# Fitting a minibinder to a K Homology domain-containing protein

How do you grip a surface where greasy side chains lie among charged and polar ones? That was the problem posed by this largely helical site on a K Homology domain-containing protein from Candidatus Pacearchaeota. Covering its methionines and leucines meant also accommodating neighbours that prefer water.

The target sequence: MIRKIDMQHMRYLNLFSKITKINTQHCFIYNGQIIFVVPGSMVSRAIGDNGKNIRRISEVLNRKVKVVMTPDGIKDAEKFISTIIYPAQLKSVEVKDNILIINAGQQNKAMLIGRNKVRLDEMKEIVKSYFGKEVKVV

The starting minibinder, 64 residues long: QLSFDSPEYKKELKELAEYLKRLDEKVAKEFKKKVKNGEFKSFAEAVNWFQQKRKALEEAEAKQ

Predicted structure:
């Protein structure tokens, strides 16, 4: 469950709101980074001039921070996932029924799965939450 | 940028972080109790409740 109701998530969202003046209820952790999801029209404002907002948030929380655009349905899945995993890369995303297939290629597959499948488990929760799909990495 | 490396910027950021942490701690006990009791129906409800309580504390401290 990527939006766990706990003090950590409340603190992340409160700080984000205080610094950016953007109210979002979408934050989660991927690969040790805090990901905030905002409408596309607010991404630049969330980042701030020369990244000042995300830098302030990152320094206060002592964690890397990323802002990503809210996906507009499954058609945005490849872009959404690509932004989350960057600098790791994928070759393509394909959706068959209830499964979202991430084609990573041999060199990137291990990075997307992560030690003890931690990154894969995080991605499974993210994809389920935003797209209602299961995940397979090939 | 020079402003992001200045001692004044670093001090202000530290003070902001400590202030927000202190406010969050003041609501933490009640928040954790509500979570344990299953009182929030959604993540959105929990966020709204938490932000409302923090805002009230900020306003009360500003009057002192």
């Amino acid at each position: 469950m990527i939006r766990k109701i706990d003090m950590q998530h409340m603190r992340y969202l409160n700080l984000f709101s205080k610094i950016t003046k953007i109210n979002t209820q979408h934050c989660f952790i991927y690969n040790g980074q805090i990901i905030f999801v905002v409408p596309g029209s607010m991404v630049s404002r969330a980042i701030g001039d020369n990244g000042k907002n995300i830098r302030r948030i990152s320094e206060v929380l002592n964690r890397k921070v990323k802002v990503v655009m809210t996906p507009d349905g499954i058609k945005d899945a490849e872009k959404f996932i690509s932004t989350i995993i960057y600098p790791a890369q994928l070759k393509s995303v394909e959706v068959k029924d209830n499964i979202l297939i991430i084609n990573a290629g041999q060199q990137n597959k291990a990075m997307l799965i992560g030690r003890n499948k931690v990154r894969l488990d995080e991605m499974k929760e993210i994809v389920k939450s935003y797209f209602g799909k299961e995940v397979k990495v090939v | 940028q020079l402003s992001f490396d200045s001692p004044e910027y670093k001090k202000e950021l530290k003070e902001l972080a400590e202030y927000l942490k202190r406010l969050d701690e003041k609501v933490a006990k009640e928040f954790k109790k509500k979570v344990k009791n299953g009182e929030f129906k959604s993540f959105a409800e929990a966020v709204n409740w938490f932000q409302q309580k923090r805002k009230a504390l900020e306003e009360a401290e500003a009057k002192q």

All structures and binding effects here were computed rather than measured, and may be mistaken. Each round mutated the best design so far, which we'll call the reference.

## 1. p.Ala17Ile

Per the model, p.Ala17Ile probably impaired recognition of the target severely. Ala17, in the binder's first helix, had rested against target Val60. With isoleucine, no reliable complex emerged, perhaps because there was little room for a larger side chain. The starting design remained the reference.

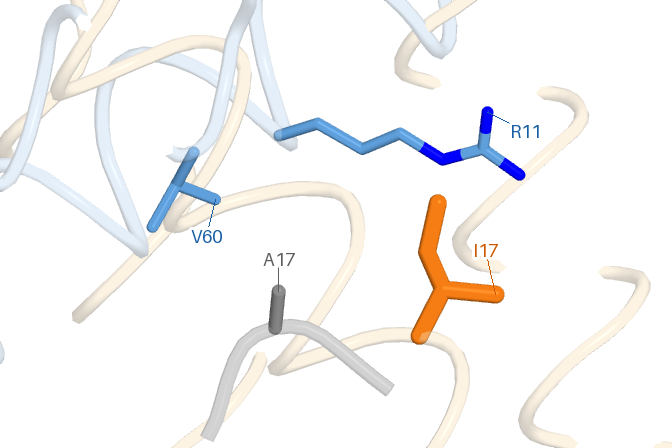
Here p.Ala17Ile is overlaid on the reference pose, with the old side chain gray, the new one orange, and target Arg11 and Val60 blue. These views use one predicted model apiece and draw its polar contacts as dashes; only those that persist from model to model count as bonds in the text.

## 2. p.Phe43His

As a result of p.Phe43His, predicted affinity decreased. Phe43, in the binder's second helix, had touched target Arg3, Lys4, Ile5, His9, Met10, Leu13 and Gln25. Histidine kept only Arg3, Ile5 and Gln25, and binder Phe40 lost target Ile5. The smaller, more polar ring presumably covered this patch less well, and phenylalanine stayed.

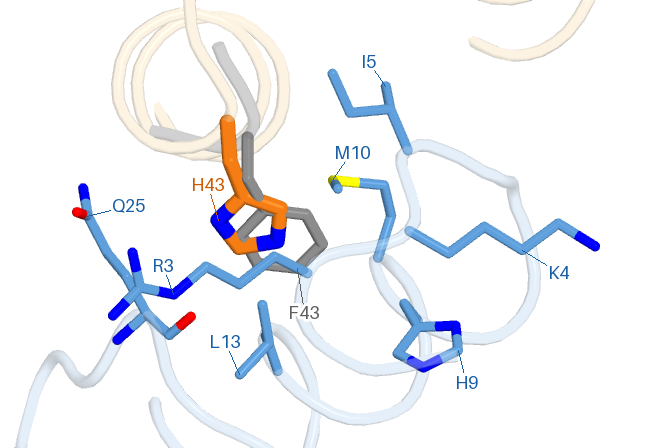
The p.Phe43His site with target residues including Arg3, Ile5, Met10 and Gln25.

## 3. p.Lys10Tyr + p.Phe43His

Here was the call for p.Lys10Tyr + p.Phe43His: predicted binding was down. Binder position 10, in the first helix, only grazed target Glu59 with either side chain. His43 now hydrogen-bonded to target His9 but still missed Lys4, Met10 and Leu13, and binder Phe40 again lost Ile5. The bond apparently could not replace that packing, so neither mutation was kept.

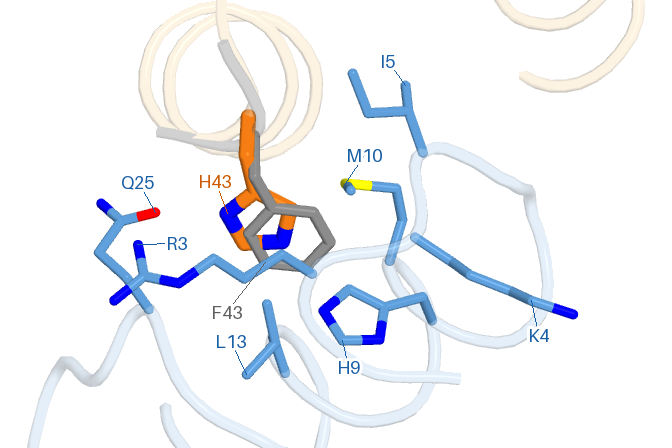
The p.Phe43His mutation beside target residues including His9, Met10 and Leu13.

## 4. p.Phe50Leu

According to the model, p.Phe50Leu probably weakened recognition greatly. Phe50, in the binder's second helix, had lain against target Met7 and Met10. Leucine would ordinarily suit such neighbours, yet the variant could not be placed with confidence. The contacts did not explain why, and the reference stood.

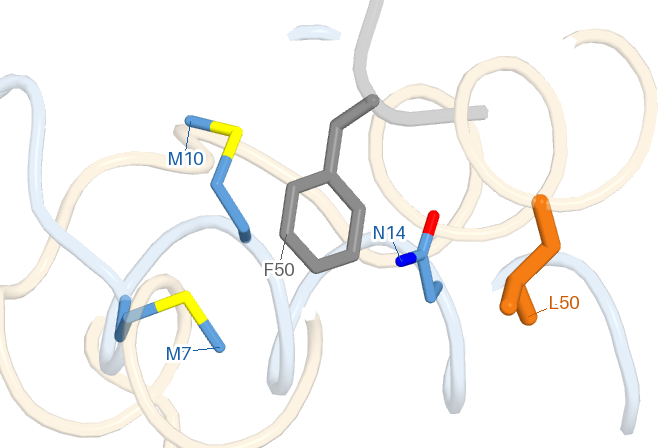
An overlay of p.Phe50Leu on the reference pose, near target Met7, Met10 and Asn14.

## 5. p.Phe31Met

With p.Phe31Met, computed affinity fell steeply. From the binder's first helix, Phe31 had spanned target Ile5, Asp6, Met7 and Met10. Methionine gave no dependable binding geometry, suggesting that a flexible chain was a poor substitute for a broad, rigid ring. It was dropped.

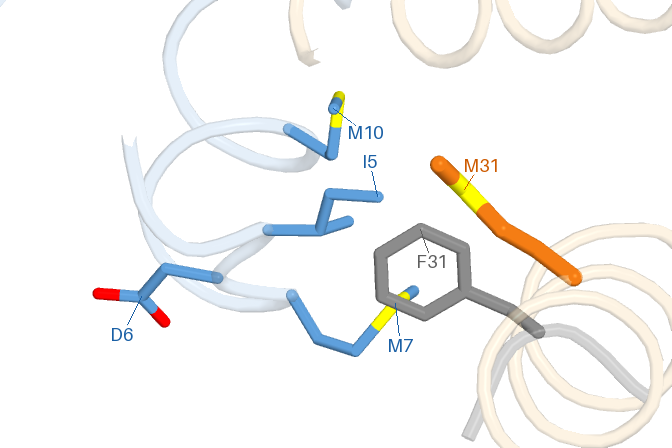
The p.Phe31Met site with target Ile5, Asp6, Met7 and Met10.

## 6. p.Tyr9Trp

The call for p.Tyr9Trp was that modelled binding was far down. Tyr9, early in the binder's first helix, had leaned on target Arg56. Aromatic rings often pair well with arginine, but tryptophan left the binder's placement uncertain, possibly because of its bulk. Tyrosine stayed.

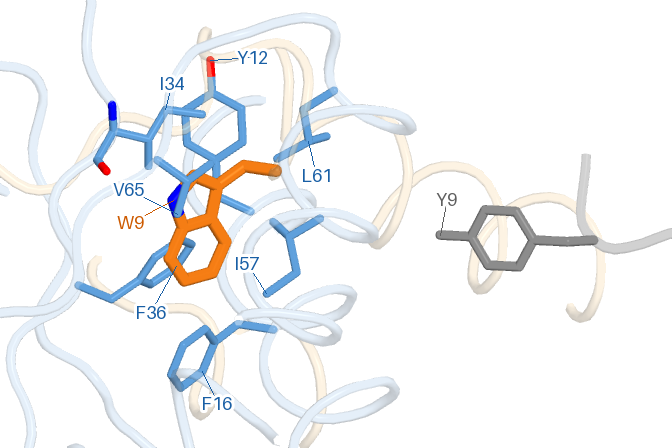
An overlay of p.Tyr9Trp on the reference pose, with target residues including Tyr12, Phe16, Ile57 and Leu61.

## 7. p.Gln51His + p.Arg54Met

Per the model, p.Gln51His + p.Arg54Met probably enhanced recognition greatly. Both sat in the binder's second helix. Gln51 had only brushed target Asn14 and Asn23, whereas His51 pressed against Asn14 and hydrogen-bonded to it, a natural pairing for imidazole and amide. Position 54 went the other way, with methionine keeping just a trace of arginine's contact with Asn14.

The first helix changed its contacts too. Binder Glu12 gained a salt bridge to target Arg56, and binder Leu16 reached target Ile19 and Val60. Meanwhile binder Tyr9 lost Arg56, and binder Leu13 and Ala17 lost Val60. Neither mutation could be credited alone, and together they became the new reference.

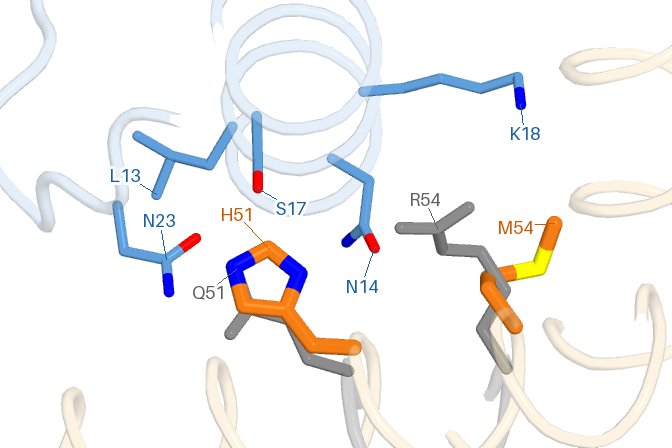
The p.Gln51His + p.Arg54Met pair with target Leu13, Asn14, Ser17, Lys18 and Asn23.

## 8. p.Phe43Gln

Following p.Phe43Gln, expected affinity decreased. The binder's glutamine hydrogen-bonded to the backbone of target Ile2, Arg3 and Lys4 and still touched Arg3 and Ile5, but gave up His9, Met10, Leu13 and Gln25. As with histidine, polar bonds seemed worth less than broad nonpolar cover, and Phe43 was retained.

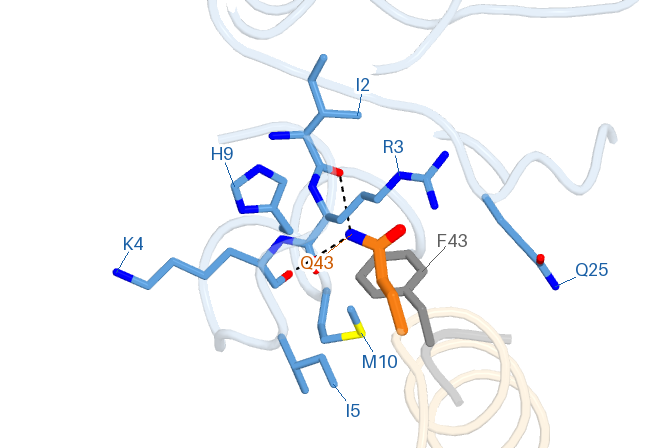
The p.Phe43Gln site with target residues including Ile2, Arg3, Lys4 and Ile5.

## 9. p.Phe31Leu

For p.Phe31Leu, the prediction was that binding was sharply down. The binder's ring had covered target Ile5, Asp6, Met7 and Met10, and leucine yielded no trustworthy arrangement. Being hydrophobic was apparently not enough here, so the reference held.

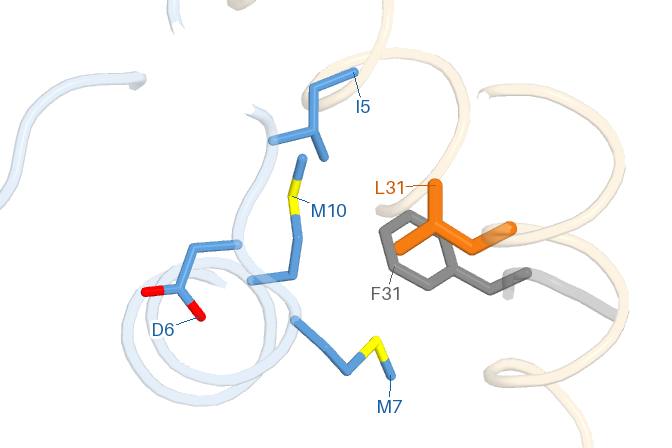
The p.Phe31Leu mutation facing target Ile5, Asp6, Met7 and Met10.

## 10. p.Phe31Ile

In the model, p.Phe31Ile probably damaged recognition badly. The ring's contacts again gave way to an unresolved complex, and the variant was discarded. Methionine, leucine and isoleucine had now fared alike, which suggested that binder position 31 needed phenylalanine's size or flat face.

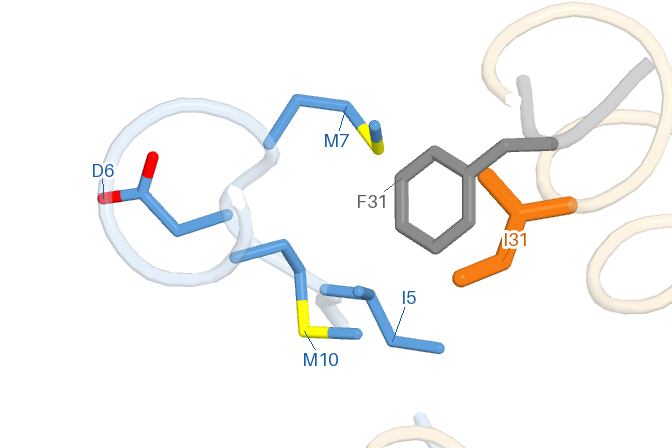
The p.Phe31Ile mutation beside target Ile5, Asp6, Met7 and Met10.

## 11. p.Ala46Trp

As a result of p.Ala46Trp, predicted affinity plunged. Ala46, in the binder's second helix, had tucked its methyl group against target Ile5. Tryptophan produced no convincing fit, plausibly because it crowded a close approach between the proteins. Alanine stayed.

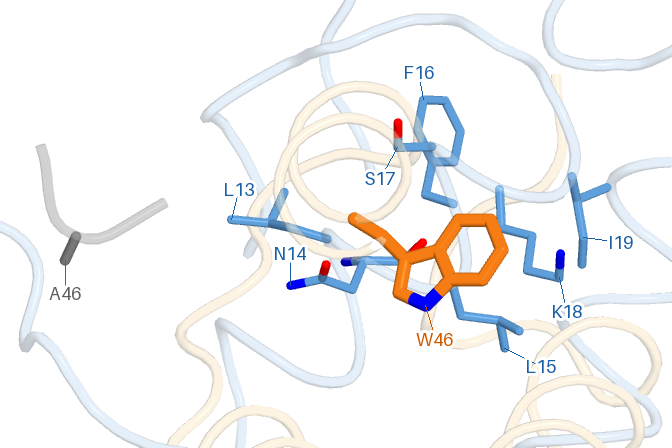
An overlay of p.Ala46Trp on the reference pose, with target Leu13 through Ile19.

## 12. p.Tyr19Lys + p.Phe50Ile

Here was the call for p.Tyr19Lys + p.Phe50Ile: computed binding was far down. Tyr19, in the binder's first helix, had contacted target Asn14, Leu15 and Lys18, while Phe50 had met target Met7, Met10 and Asn14. The variant had no well-defined placement and was set aside. A new positive charge near target Lys18 might have hurt, but the two effects could not be separated.

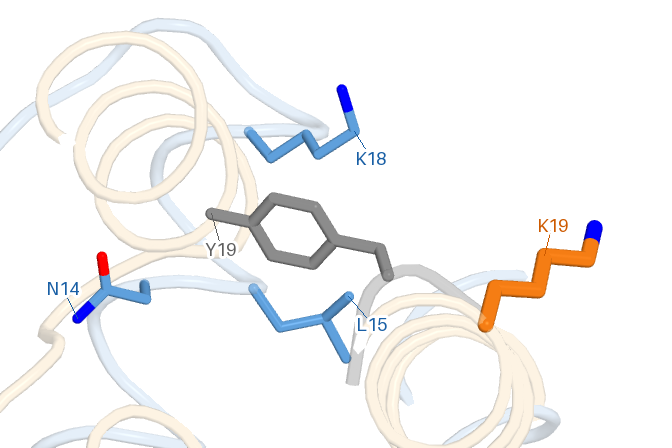
An overlay of p.Tyr19Lys on the reference pose, near target Asn14, Leu15 and Lys18.

## 13. p.Ala46Leu + p.His51Ser

Per the model, p.Ala46Leu + p.His51Ser probably impaired recognition heavily. Binder Ala46 had adjoined target Ile5, and binder His51 had bonded to target Asn14, but the new complex was too uncertain to read. Leucine may have been too large, serine too short, or both. Neither was carried forward.

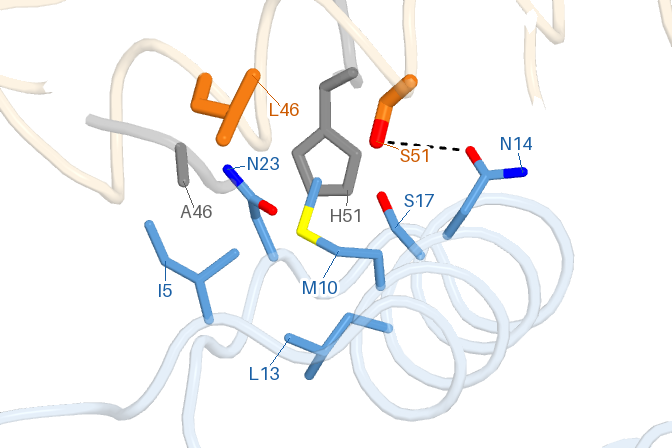
The p.Ala46Leu + p.His51Ser pair with target residues including Ile5, Met10 and Asn14.

## 14. p.Ala17Phe

With p.Ala17Phe, modelled affinity dropped a long way. Binder Ala17 by now only skimmed target Val60, so you might have imagined space to fill. Yet phenylalanine, like isoleucine earlier, left no credible bound structure. The position seemed intolerant of bulk, and alanine remained.

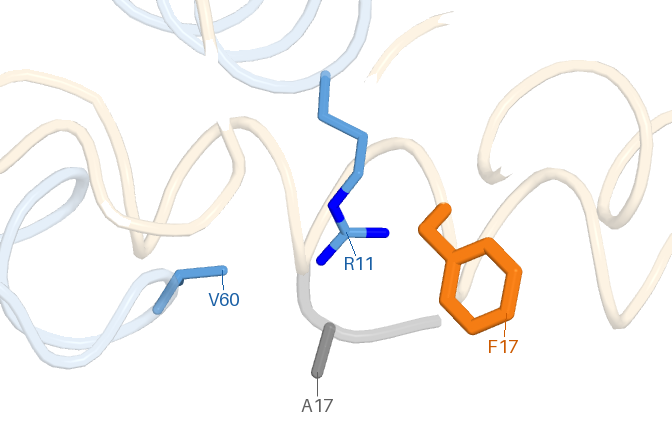
An overlay of p.Ala17Phe on the reference pose, near target Arg11 and Val60.

## 15. p.Phe50Thr

The call for p.Phe50Thr was that predicted binding was up. The binder's ring had touched target Met7, Met10 and Asn14. Threonine let go of Met7, kept Met10 and hydrogen-bonded to Asn14. Elsewhere, binder Leu23 traded target Asn14 for Met7, and binder Ala44 gained target Gln25.

Why might threonine succeed where leucine, in the starting design, had not? Its methyl and hydroxyl groups plausibly matched the boundary between a greasy methionine and a polar amide. Thr50 joined His51 and Met54 in the new reference.

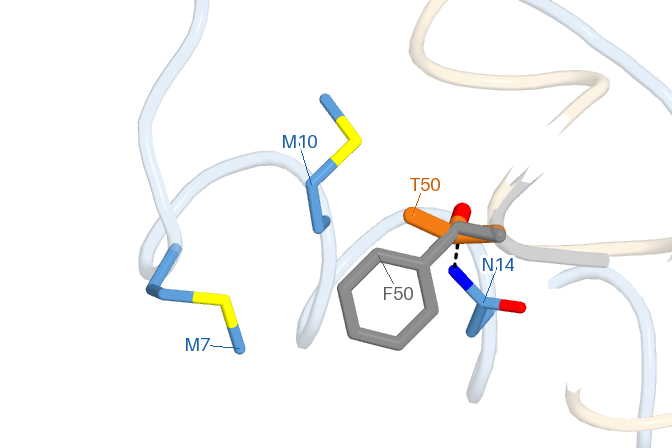
The p.Phe50Thr site with target Met7, Met10 and Asn14.

## 16. p.Leu16Arg

By the model's account, p.Leu16Arg probably impaired recognition severely. Leu16, in the binder's first helix, had nestled among target Leu15, Ile19 and Val60. Arginine gave no reliable complex, likely because burying a charge among those hydrocarbons was costly. Leucine was kept.

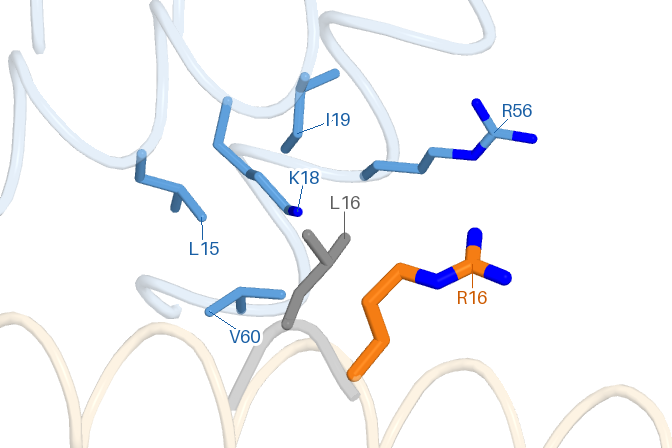
An overlay of p.Leu16Arg on the reference pose, with target Leu15, Lys18, Ile19, Arg56 and Val60.

## 17. p.Ala28Val

As a result of p.Ala28Val, predicted affinity decreased greatly. Valine, in the binder's first helix, touched target Met7 just as alanine had. However, binder Leu23 and Lys32 lost Met7, and binder Phe31 lost target Asp6. Binder His51 gained target Leu13 and Asn23, and binder Glu58 gained target Lys18, apparently without compensating. The extra bulk may have wedged its neighbours away from the target, and the reference stood.

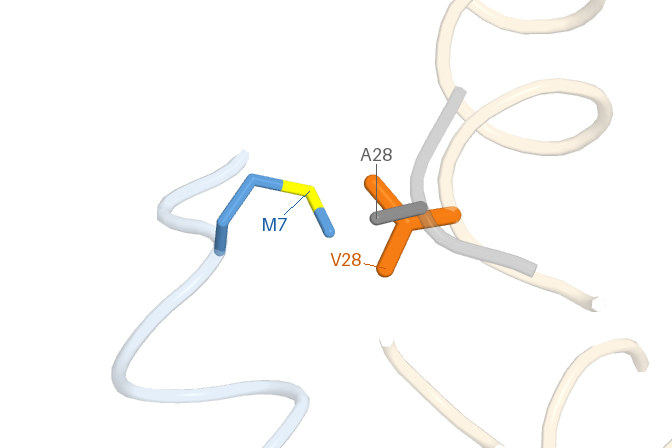
The p.Ala28Val mutation next to target Met7.

## What the target wanted

The best design came from round 15 and carried p.Phe50Thr + p.Gln51His + p.Arg54Met. It was predicted to bind far better than the start, through a confidently modelled interface.

Its sequence: QLSFDSPEYKKELKELAEYLKRLDEKVAKEFKKKVKNGEFKSFAEAVNWTHQKMKALEEAEAKQ

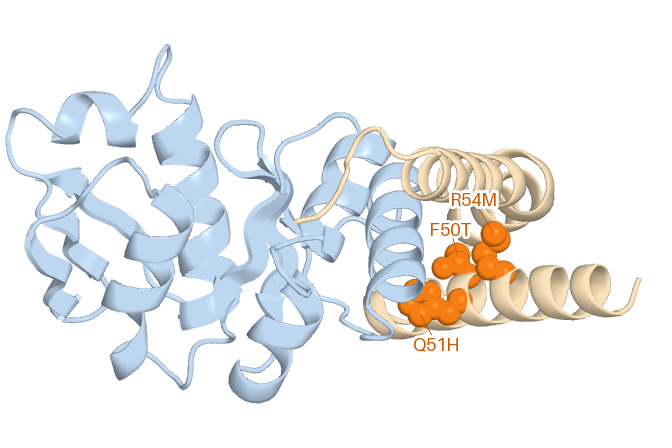
The final complex, with the target pale blue, the binder pale orange, and the side chains changed by p.Phe50Thr + p.Gln51His + p.Arg54Met as orange spheres.

So what did the predictions favor? First, they favored phenylalanine at binder positions 31 and 43, spread over the patch around target Ile5 and Met10, and nonpolar Leu16 against target Leu15, Ile19 and Val60.

Second, they favored hydrogen-bonding partners for target Asn14, namely binder Thr50 and His51, although the histidine's benefit was never separated from that of Met54. In the final model, binder Glu12, Asp24 and Glu58 also formed salt bridges with target Arg56, Arg11 and Lys18, respectively, but no mutation tested them directly.

Third, they favored keeping alanine at binder positions 17, 28 and 46. The changes they argued against were added bulk at those positions, tryptophan at 9, nonaromatic replacements at 31, polar ones at 43, leucine at 50 and a positive charge at 16.